The target was a DUF503 family protein from Bacillota.

Target sequence: MLVCVIKIDLRLFAVSSLKEKRSIVKSLIEKTKHKFTVSIAEIGEHDVWQAAQLGLALVGNSRSLLEREMNKILDFLEAGGEVEIVSVVHEIWGY

Starting nanobody, numbered sequentially along the chain: QVQLQESGGGLVQAGGSLRLSCAASGRTDSIRRMGWFRQAPGTEREFVAAISRSDGSTYYADSVKGRFTISIDKAKNTVYLQMNSLKPEDTAVYYCAARVLVTSDGFSHYWGQGTQVTVSS

Here is the predicted structure of the unmutated complex.
């Protein structure tokens, strides 16, 4: 069993309030859950309206398939033009 | 590694058109998405347009929909931004960006040097 854990730092475009940020981030999380089989949550930068940090986890038995799925999720997050991906850190562990 | 080189910027009158090009070189088979961002002095960098290298899907900022068209020539690893009906508020430095496949080597996001677009009234 392999687990892929992912930490994503996002920059949000043209956000003018914390309420507006929360709406965008909540929408991204919900859309991602509907499109992919993934655990996803906001894990940091909660009080910064131009930034968000997402944590994701995927399970599988193939490193190459996990990396492909991760990259599909990254493409999806960028698709709406609401955010820039600033950083991605990931690890794949066997259990 | 990926290198990006922009061209096609310049001065144009309002209502005019420009076509930007961004040629990618190096490990171009790792590119997943290419796009354009812009930044005017004293503002944050703004998303303009992007294209998926895998399926050709295109994405646009609301401010440019219907006026700008992104396209890709996969054989040349070159992305184009056709900018029509230009307005003074389109004045900015335009940056080409490429996001590559995230692997065990980590995340890489590559940027060009930028090309100035100036729209005069």
């Amino acid at each position: 069993m392999l687990v892929c854990v992912i930490k994503i730092d996002l920059r949000l475009f043209a956000v003018s309030s914390l309420k507006e940020k929360r709406s965008i981030v909540k929408s991204l999380i919900e859309k991602t859950k509907h499109k992919f089989t993934v655990s996803i949550a906001e894990i940091g930068e909660h009080d910064v309206w131009q930034a968000a940090q997402l944590g994701l986890a995927l399970v599988g038995n193939s490193r190459s398939l996990l990396e492909r799925e991760m990259n599909k999720i990254l493409d999806f997050l960028e698709a709406g033009g609401e955010v820039e991906i600033v950083s991605v850190v990931h690890e794949i562990w066997g259990y | 590694q990926v290198q990006l080189q922009e061209s096609g910027g310049g001065l144009v009158q309002a209502g005019g058109s420009l076509r930007l090009s961004c040629a990618a070189s190096g490990r171009t088979d790792s590119i997943r998405r290419m796009g354009w961002f812009r930044q005017a002095p004293g503002t944050e960098r703004e998303f303009v347009a992007a294209i998926s290298r895998s399926d050709g899907s295109t994405y646009y900022a609301d401010s440019v929909k219907g006026r700008f068209t992104i396209s890709i020539d996969k054989a040349k690893n070159t992305v184009y931004l056709q900018m029509n009906s230009l307005k003074p508020e389109d004045t900015a430095v335009y940056y080409c960006a490429a996001r590559v496949l995230v692997t065990s080597d980590g995340f890489s996001h590559y940027w060009g040097q930028g090309t100035q677009v100036t729209v005069s009234s």

All structures and binding outcomes here are predictions from modeled target–binder complexes, not measurements.

## Variant 1: R99K/V102F

The CDR3 pair R99K/V102F was predicted to bind worse than the starting design, which remained the incumbent. The binder's R99 had formed salt bridges with D75 and E78 on a target helix. Its V102 had rested against target M70 and L74, with a backbone hydrogen bond to N71. The variant could not be placed reliably on the target. Lysine's shorter reach or phenylalanine's bulk could have been responsible, but the two were not separated.

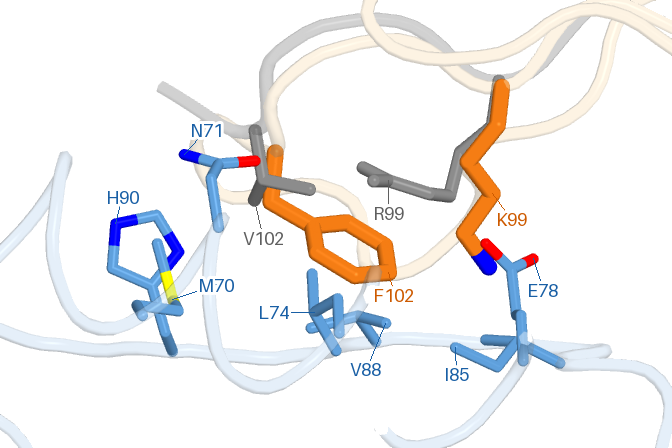
R99K/V102F overlaid on the earlier pose near target M70, N71, L74 and E78, with old side chains gray, new ones orange and target residues blue. Throughout, dashed lines are the polar contacts of just the one model drawn; some don't hold up in repeat predictions, and the text doesn't count them.

## Variant 2: R99S

On its own, R99S was predicted to bind worse than the incumbent. Serine is short and uncharged, so it could not replace arginine's salt bridges to target D75 and E78. Modeling gave no dependable binding arrangement.

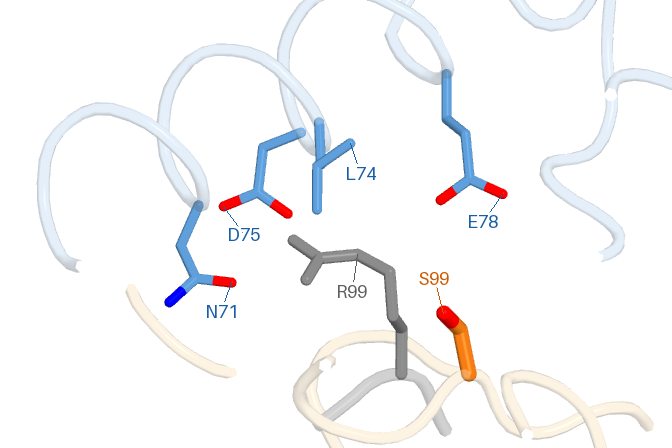
R99S with target N71, L74, D75 and E78.

## Variant 3: R99L

Predicted binding was also worse with R99L, and the complex was again uncertain. Leucine retains some of arginine's hydrocarbon bulk but offers nothing to the carboxylates of target D75 and E78, suggesting that filling space was not enough.

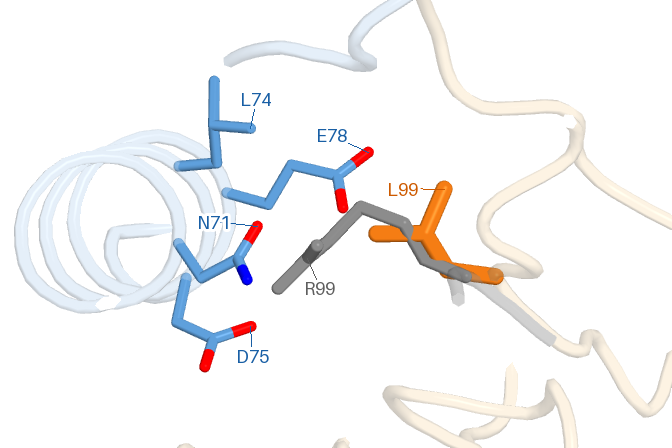
R99L beside target N71, L74, D75 and E78.

## Variant 4: H109V

H109V, in CDR3, was predicted to bind far better and became the incumbent. Histidine had hydrogen-bonded to the backbone of I85 on a target strand, whereas valine lay against neighboring V86. A compact, nonpolar side chain plausibly suited this hydrophobic stretch better.

The binder also shifted on the target. Its R33 gained packing and a salt bridge with target E84, and its framework F37 reached V86. Meanwhile, binder Y59 left target A79, and binder F107 left I85 and V86. The benefit may have come from this repositioning as much as from valine's own contact.

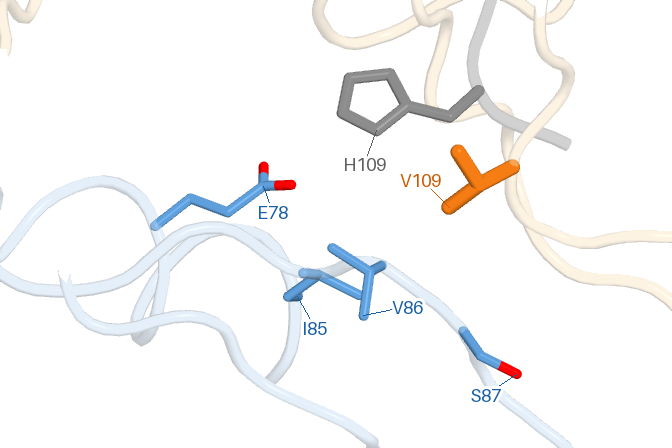
H109V with target E78, I85, V86 and S87.

## Variant 5: L101K/F107L

Together, the CDR3 substitutions L101K/F107L were predicted to bind better, and both were carried forward. Leucine 101 had leaned on target N71, which lysine only grazed. Binder position 107 made no persistent contact as either phenylalanine or leucine. Elsewhere, binder T103 gained a backbone hydrogen bond to target H90. The loop may have settled differently, but neither substitution could be credited alone.

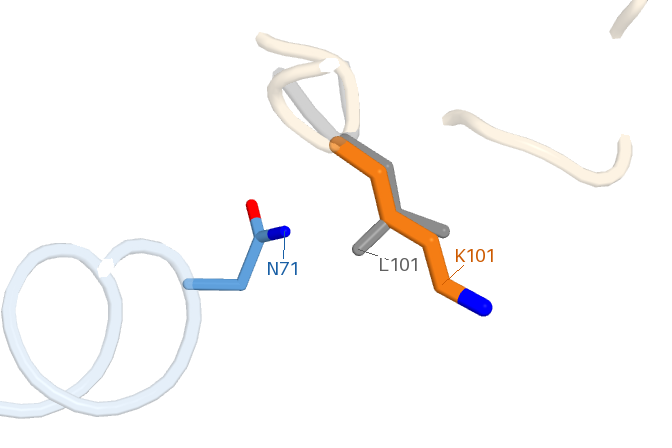
L101K next to target N71.

## Variant 6: G106A

The G106A variant was predicted to bind far worse than the incumbent. The binder's G106 had no lasting target contact, yet adding a methyl group left the complex without a reliable placement. Glycine allows backbone angles that other residues disfavor, so CDR3 may have needed it to turn correctly.

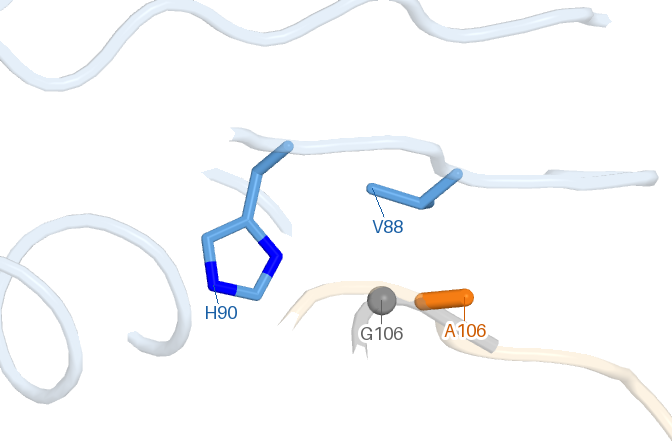
G106A near target V88 and H90.

## Variant 7: S108G

With S108G in CDR3, the binder was predicted to bind better, and this variant replaced the incumbent. Serine had sat against target V88, while glycine made only marginal contact. The backbone hydrogen bond from binder T103 to target H90 also disappeared. These losses did not explain the improvement, though extra backbone freedom may have eased the loop's fit.

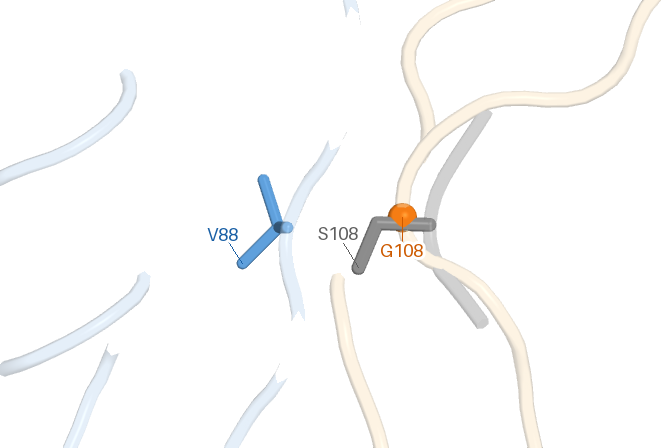
S108G beside target V88.

## Variant 8: S104T

S104T left predicted binding about the same and was not kept. Threonine preserved this CDR3 residue's backbone hydrogen bond to E67 on the target helix and added another hydrogen bond to it. An exposed polar group can already bond with water, which may be why the addition brought no clear benefit.

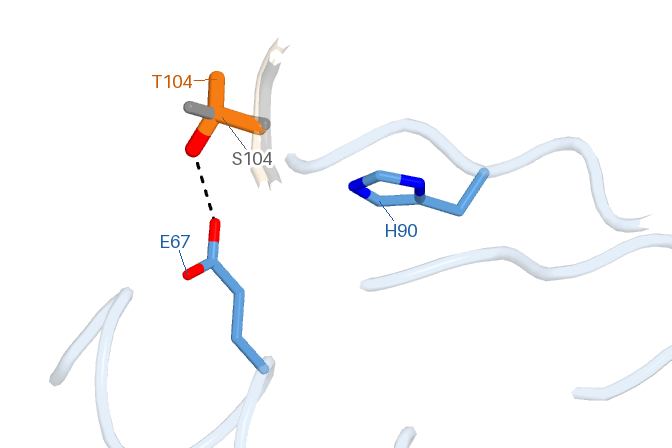
S104T with target E67 and H90.

## Variant 9: R32Y/T103Y

The combination R32Y/T103Y was predicted to bind far worse. In the incumbent, R32 in CDR1 formed a salt bridge with target D75, and T103 in CDR3 just brushed target E67 and H90. The variant had no trustworthy bound structure. Losing the charge pair or crowding the loop with an aromatic ring could each have contributed.

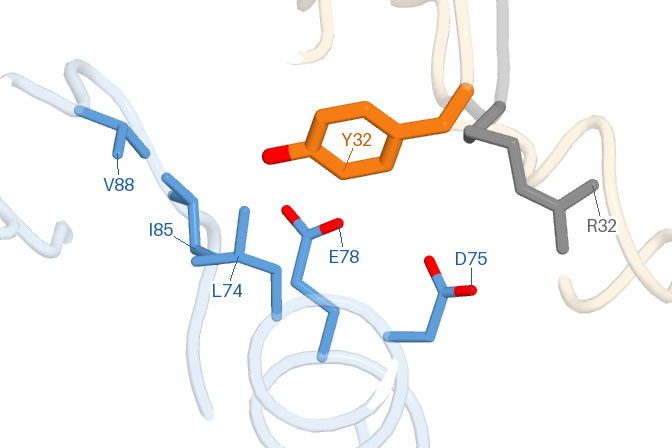
R32Y with target L74, D75, E78, I85 and V88.

## Variant 10: R99F

Far worse binding was predicted for R99F. In this incumbent, the binder's R99 paired with target D75 and E78 and also lay against E78 and I85, linking the helix to the strand. Phenylalanine could supply nonpolar surface but no positive charge, and the resulting complex was uncertain.

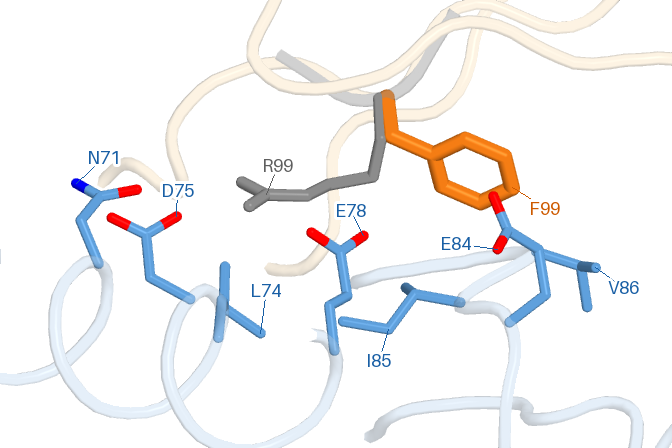
R99F superimposed on the earlier pose, with target D75, E78 and I85 among the surrounding residues.

## Variant 11: K101R

K101R was predicted to bind about as well as the incumbent, so lysine stayed. Both side chains rested against target N71 in this comparison, and arginine found no new partner. This CDR3 position appeared to accept either long, basic residue.

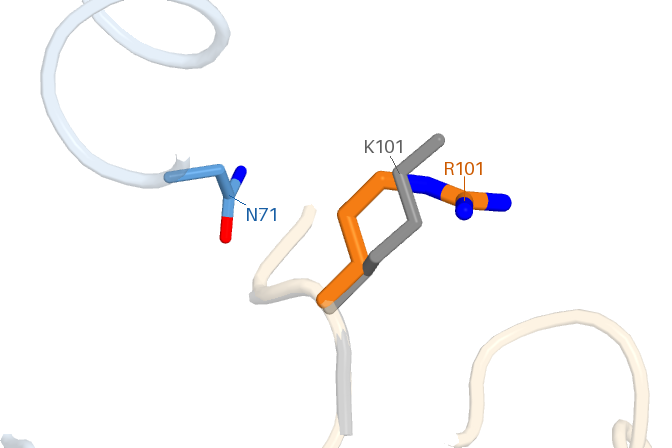
K101R alongside target N71.

## Variant 12: A50I/R99Y

A50I/R99Y was predicted to bind far worse. The binder's A50, in CDR2, had been at the fringe of target E84, while its R99 had engaged D75, E78 and I85. No reliable complex emerged. Tyrosine's hydroxyl cannot replace a salt bridge, so the result fitted the earlier losses at position 99, although the bulkier isoleucine may also have mattered.

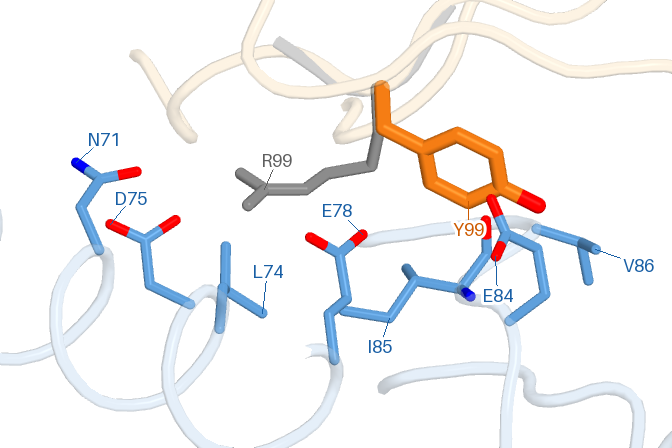
R99Y overlaid on the earlier pose near target D75, E78, E84 and I85.

## Variant 13: V109A

Trimming the side chain with V109A gave a variant predicted to bind far worse. The incumbent's V109 lay across target I85, V86 and S87, whereas the alanine variant could not be positioned with confidence. A lone methyl group probably covered too little of the strand.

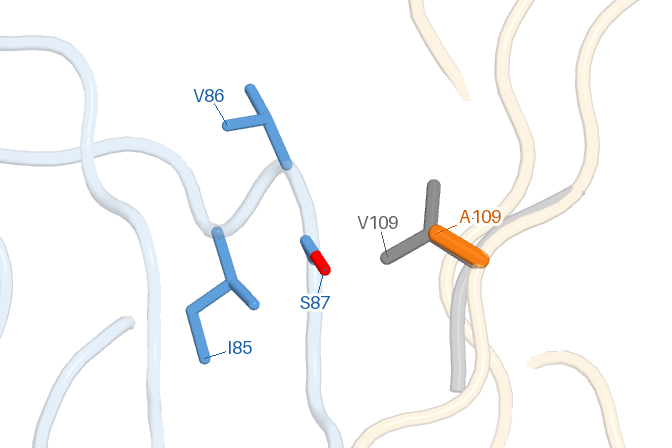
V109A superimposed on the earlier pose beside target I85, V86 and S87.

## Variant 14: V109R

V109R was also predicted to bind far worse. Arginine formed a salt bridge with target E84, hydrogen-bonded to the I85 backbone and still touched V86. However, valine's packing against I85 and S87 was gone, and binder F37 lost target R11. The new polar bonds apparently did not make up for a snug nonpolar fit.

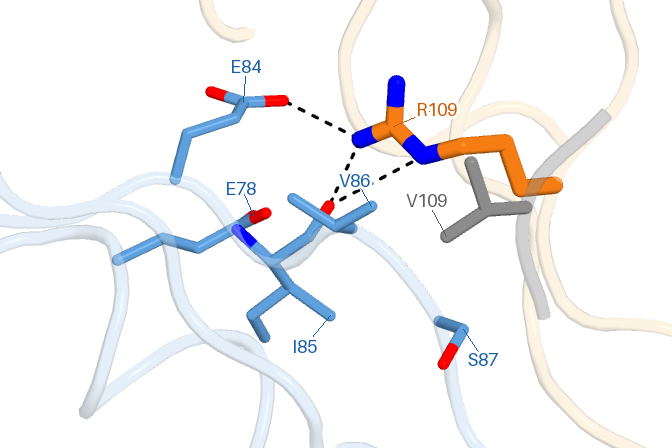
V109R with target E78, E84, I85, V86 and S87.

## Variant 15: R99V

For R99V, the prediction was far worse binding. The small, neutral valine could not reproduce arginine's salt bridges to target D75 and E78, and the binder's placement became unreliable. As with leucine and phenylalanine, hydrophobicity seemed a poor substitute for charge and reach here.

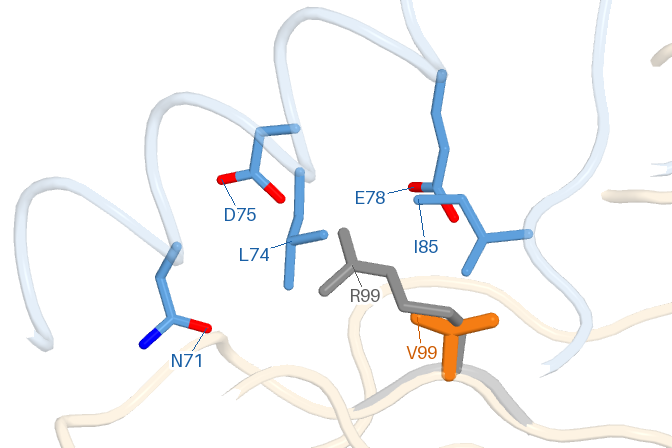
R99V overlaid on the earlier pose with target N71, L74, D75, E78 and I85.

## Variant 16: V102I/V109L

Though chemically conservative, V102I/V109L was predicted to bind far worse. The binder's I102 kept valine's contacts with target M70, L74, V88 and H90, including the backbone hydrogen bond to N71. Its L109 retained V86 but lost I85 and S87. In the framework, F37 lost target R11 and W111 lost V86. This pattern suggested that the longer leucine fitted the strand poorly, but neither substitution was tested alone.

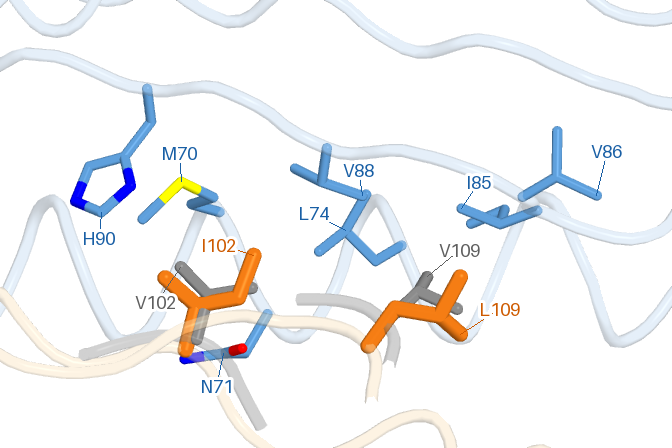
V102I/V109L with target M70, N71, L74, I85, V86, V88 and H90.

## Variant 17: V109S

The V109S variant was predicted to bind far worse, and its bound arrangement was uncertain. Serine is smaller and more polar than valine, and probably could not maintain the packing across target I85, V86 and S87.

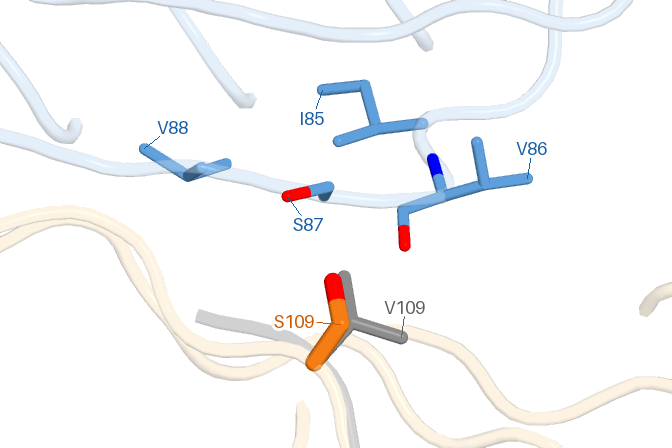
V109S superimposed on the earlier pose near target I85, V86, S87 and V88.

## Variant 18: Y59Q

Y59Q, in CDR2, made little difference to predicted binding and was not adopted. Tyrosine had touched the target's loop residues F13 and G81, while glutamine kept only F13. Binder R33 also lost its hydrogen bond to the backbone of target E78. Neither the aromatic ring nor that bond appeared essential.

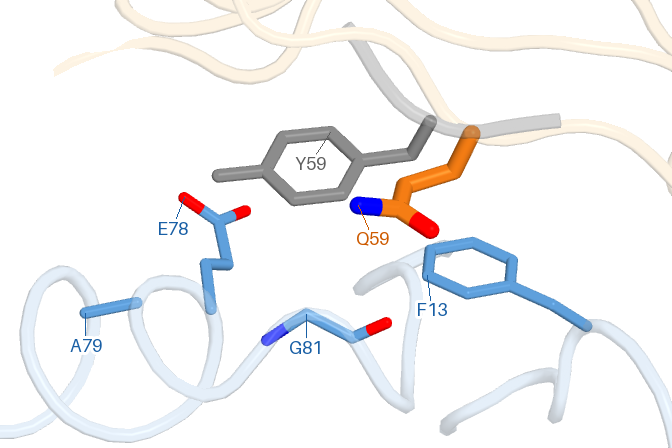
Y59Q with target F13, E78, A79 and G81.

## Variant 19: A50L

A50L was predicted to bind worse than the incumbent. Where alanine had scarcely reached target E84, leucine pressed against both E84 and F13. Binder R33 gained a salt bridge with target E78 and a hydrogen bond to the V83 backbone. However, binder R33 and F47 both lost their packing against E84, and binder V102 lost target H90. The larger side chain seemed to gain its contacts by displacing its neighbors.

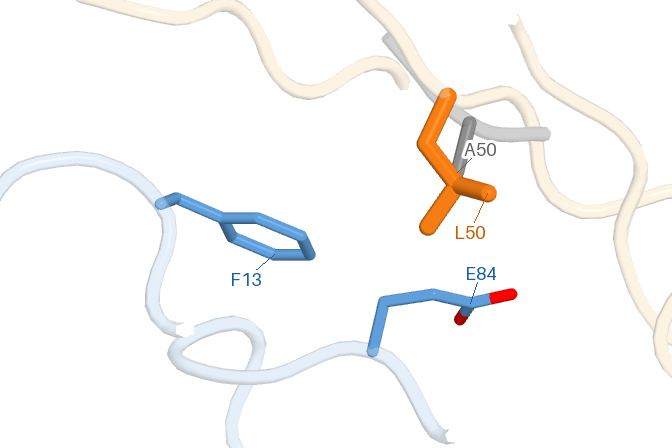
A50L beside target F13 and E84.

## Overall best design

The best design was variant 7, which carried L101K/F107L/S108G/H109V. It was predicted to bind far better than the starting nanobody, and its interface was modeled with confidence.

Final sequence: QVQLQESGGGLVQAGGSLRLSCAASGRTDSIRRMGWFRQAPGTEREFVAAISRSDGSTYYADSVKGRFTISIDKAKNTVYLQMNSLKPEDTAVYYCAARVKVTSDGLGVYWGQGTQVTVSS

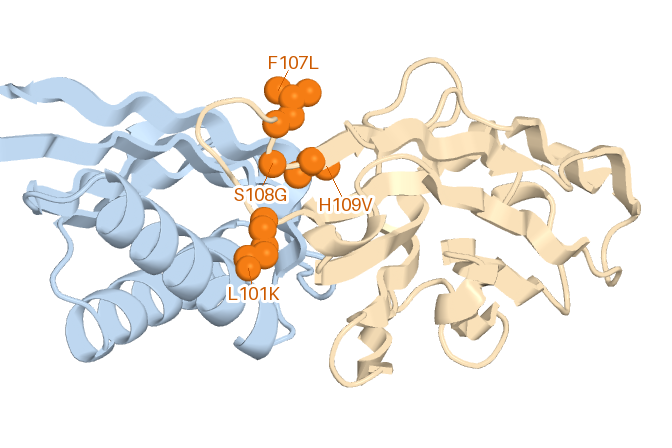
The final complex, with the target pale blue, the binder pale orange and the side chains that differ from the start shown as orange spheres.

## What the predictions favored

The predictions favored a binder that met the target's acidic helix with positive charge and the adjoining strand with closely fitted nonpolar side chains. Two CDR3 positions stood out. Arginine at 99 paired with target D75 and E78, and every variant that replaced it fared worse, including a lysine variant that also carried V102F. Valine at 109 covered target I85, V86 and S87. Variants with smaller, longer or more polar residues there all did much worse, although leucine was tried only alongside V102I.

Other binder residues supported this core, though their individual importance was not isolated. R32 and R33 paired with target D75 and E84, respectively. V102 filled the space by target M70, L74, V88 and H90. Framework F37, F47 and W111 together covered target R11, F13, E84 and V86.

Small residues were preferred in several places: glycine over alanine at binder position 106, glycine over serine at 108, and alanine over leucine at 50. There was more latitude at 59 (tyrosine or glutamine), 101 (lysine or arginine) and 104 (serine or threonine). The predictions argued against removing the charge at 99, changing the size of the side chain at 109, or adding contacts at the expense of existing packing.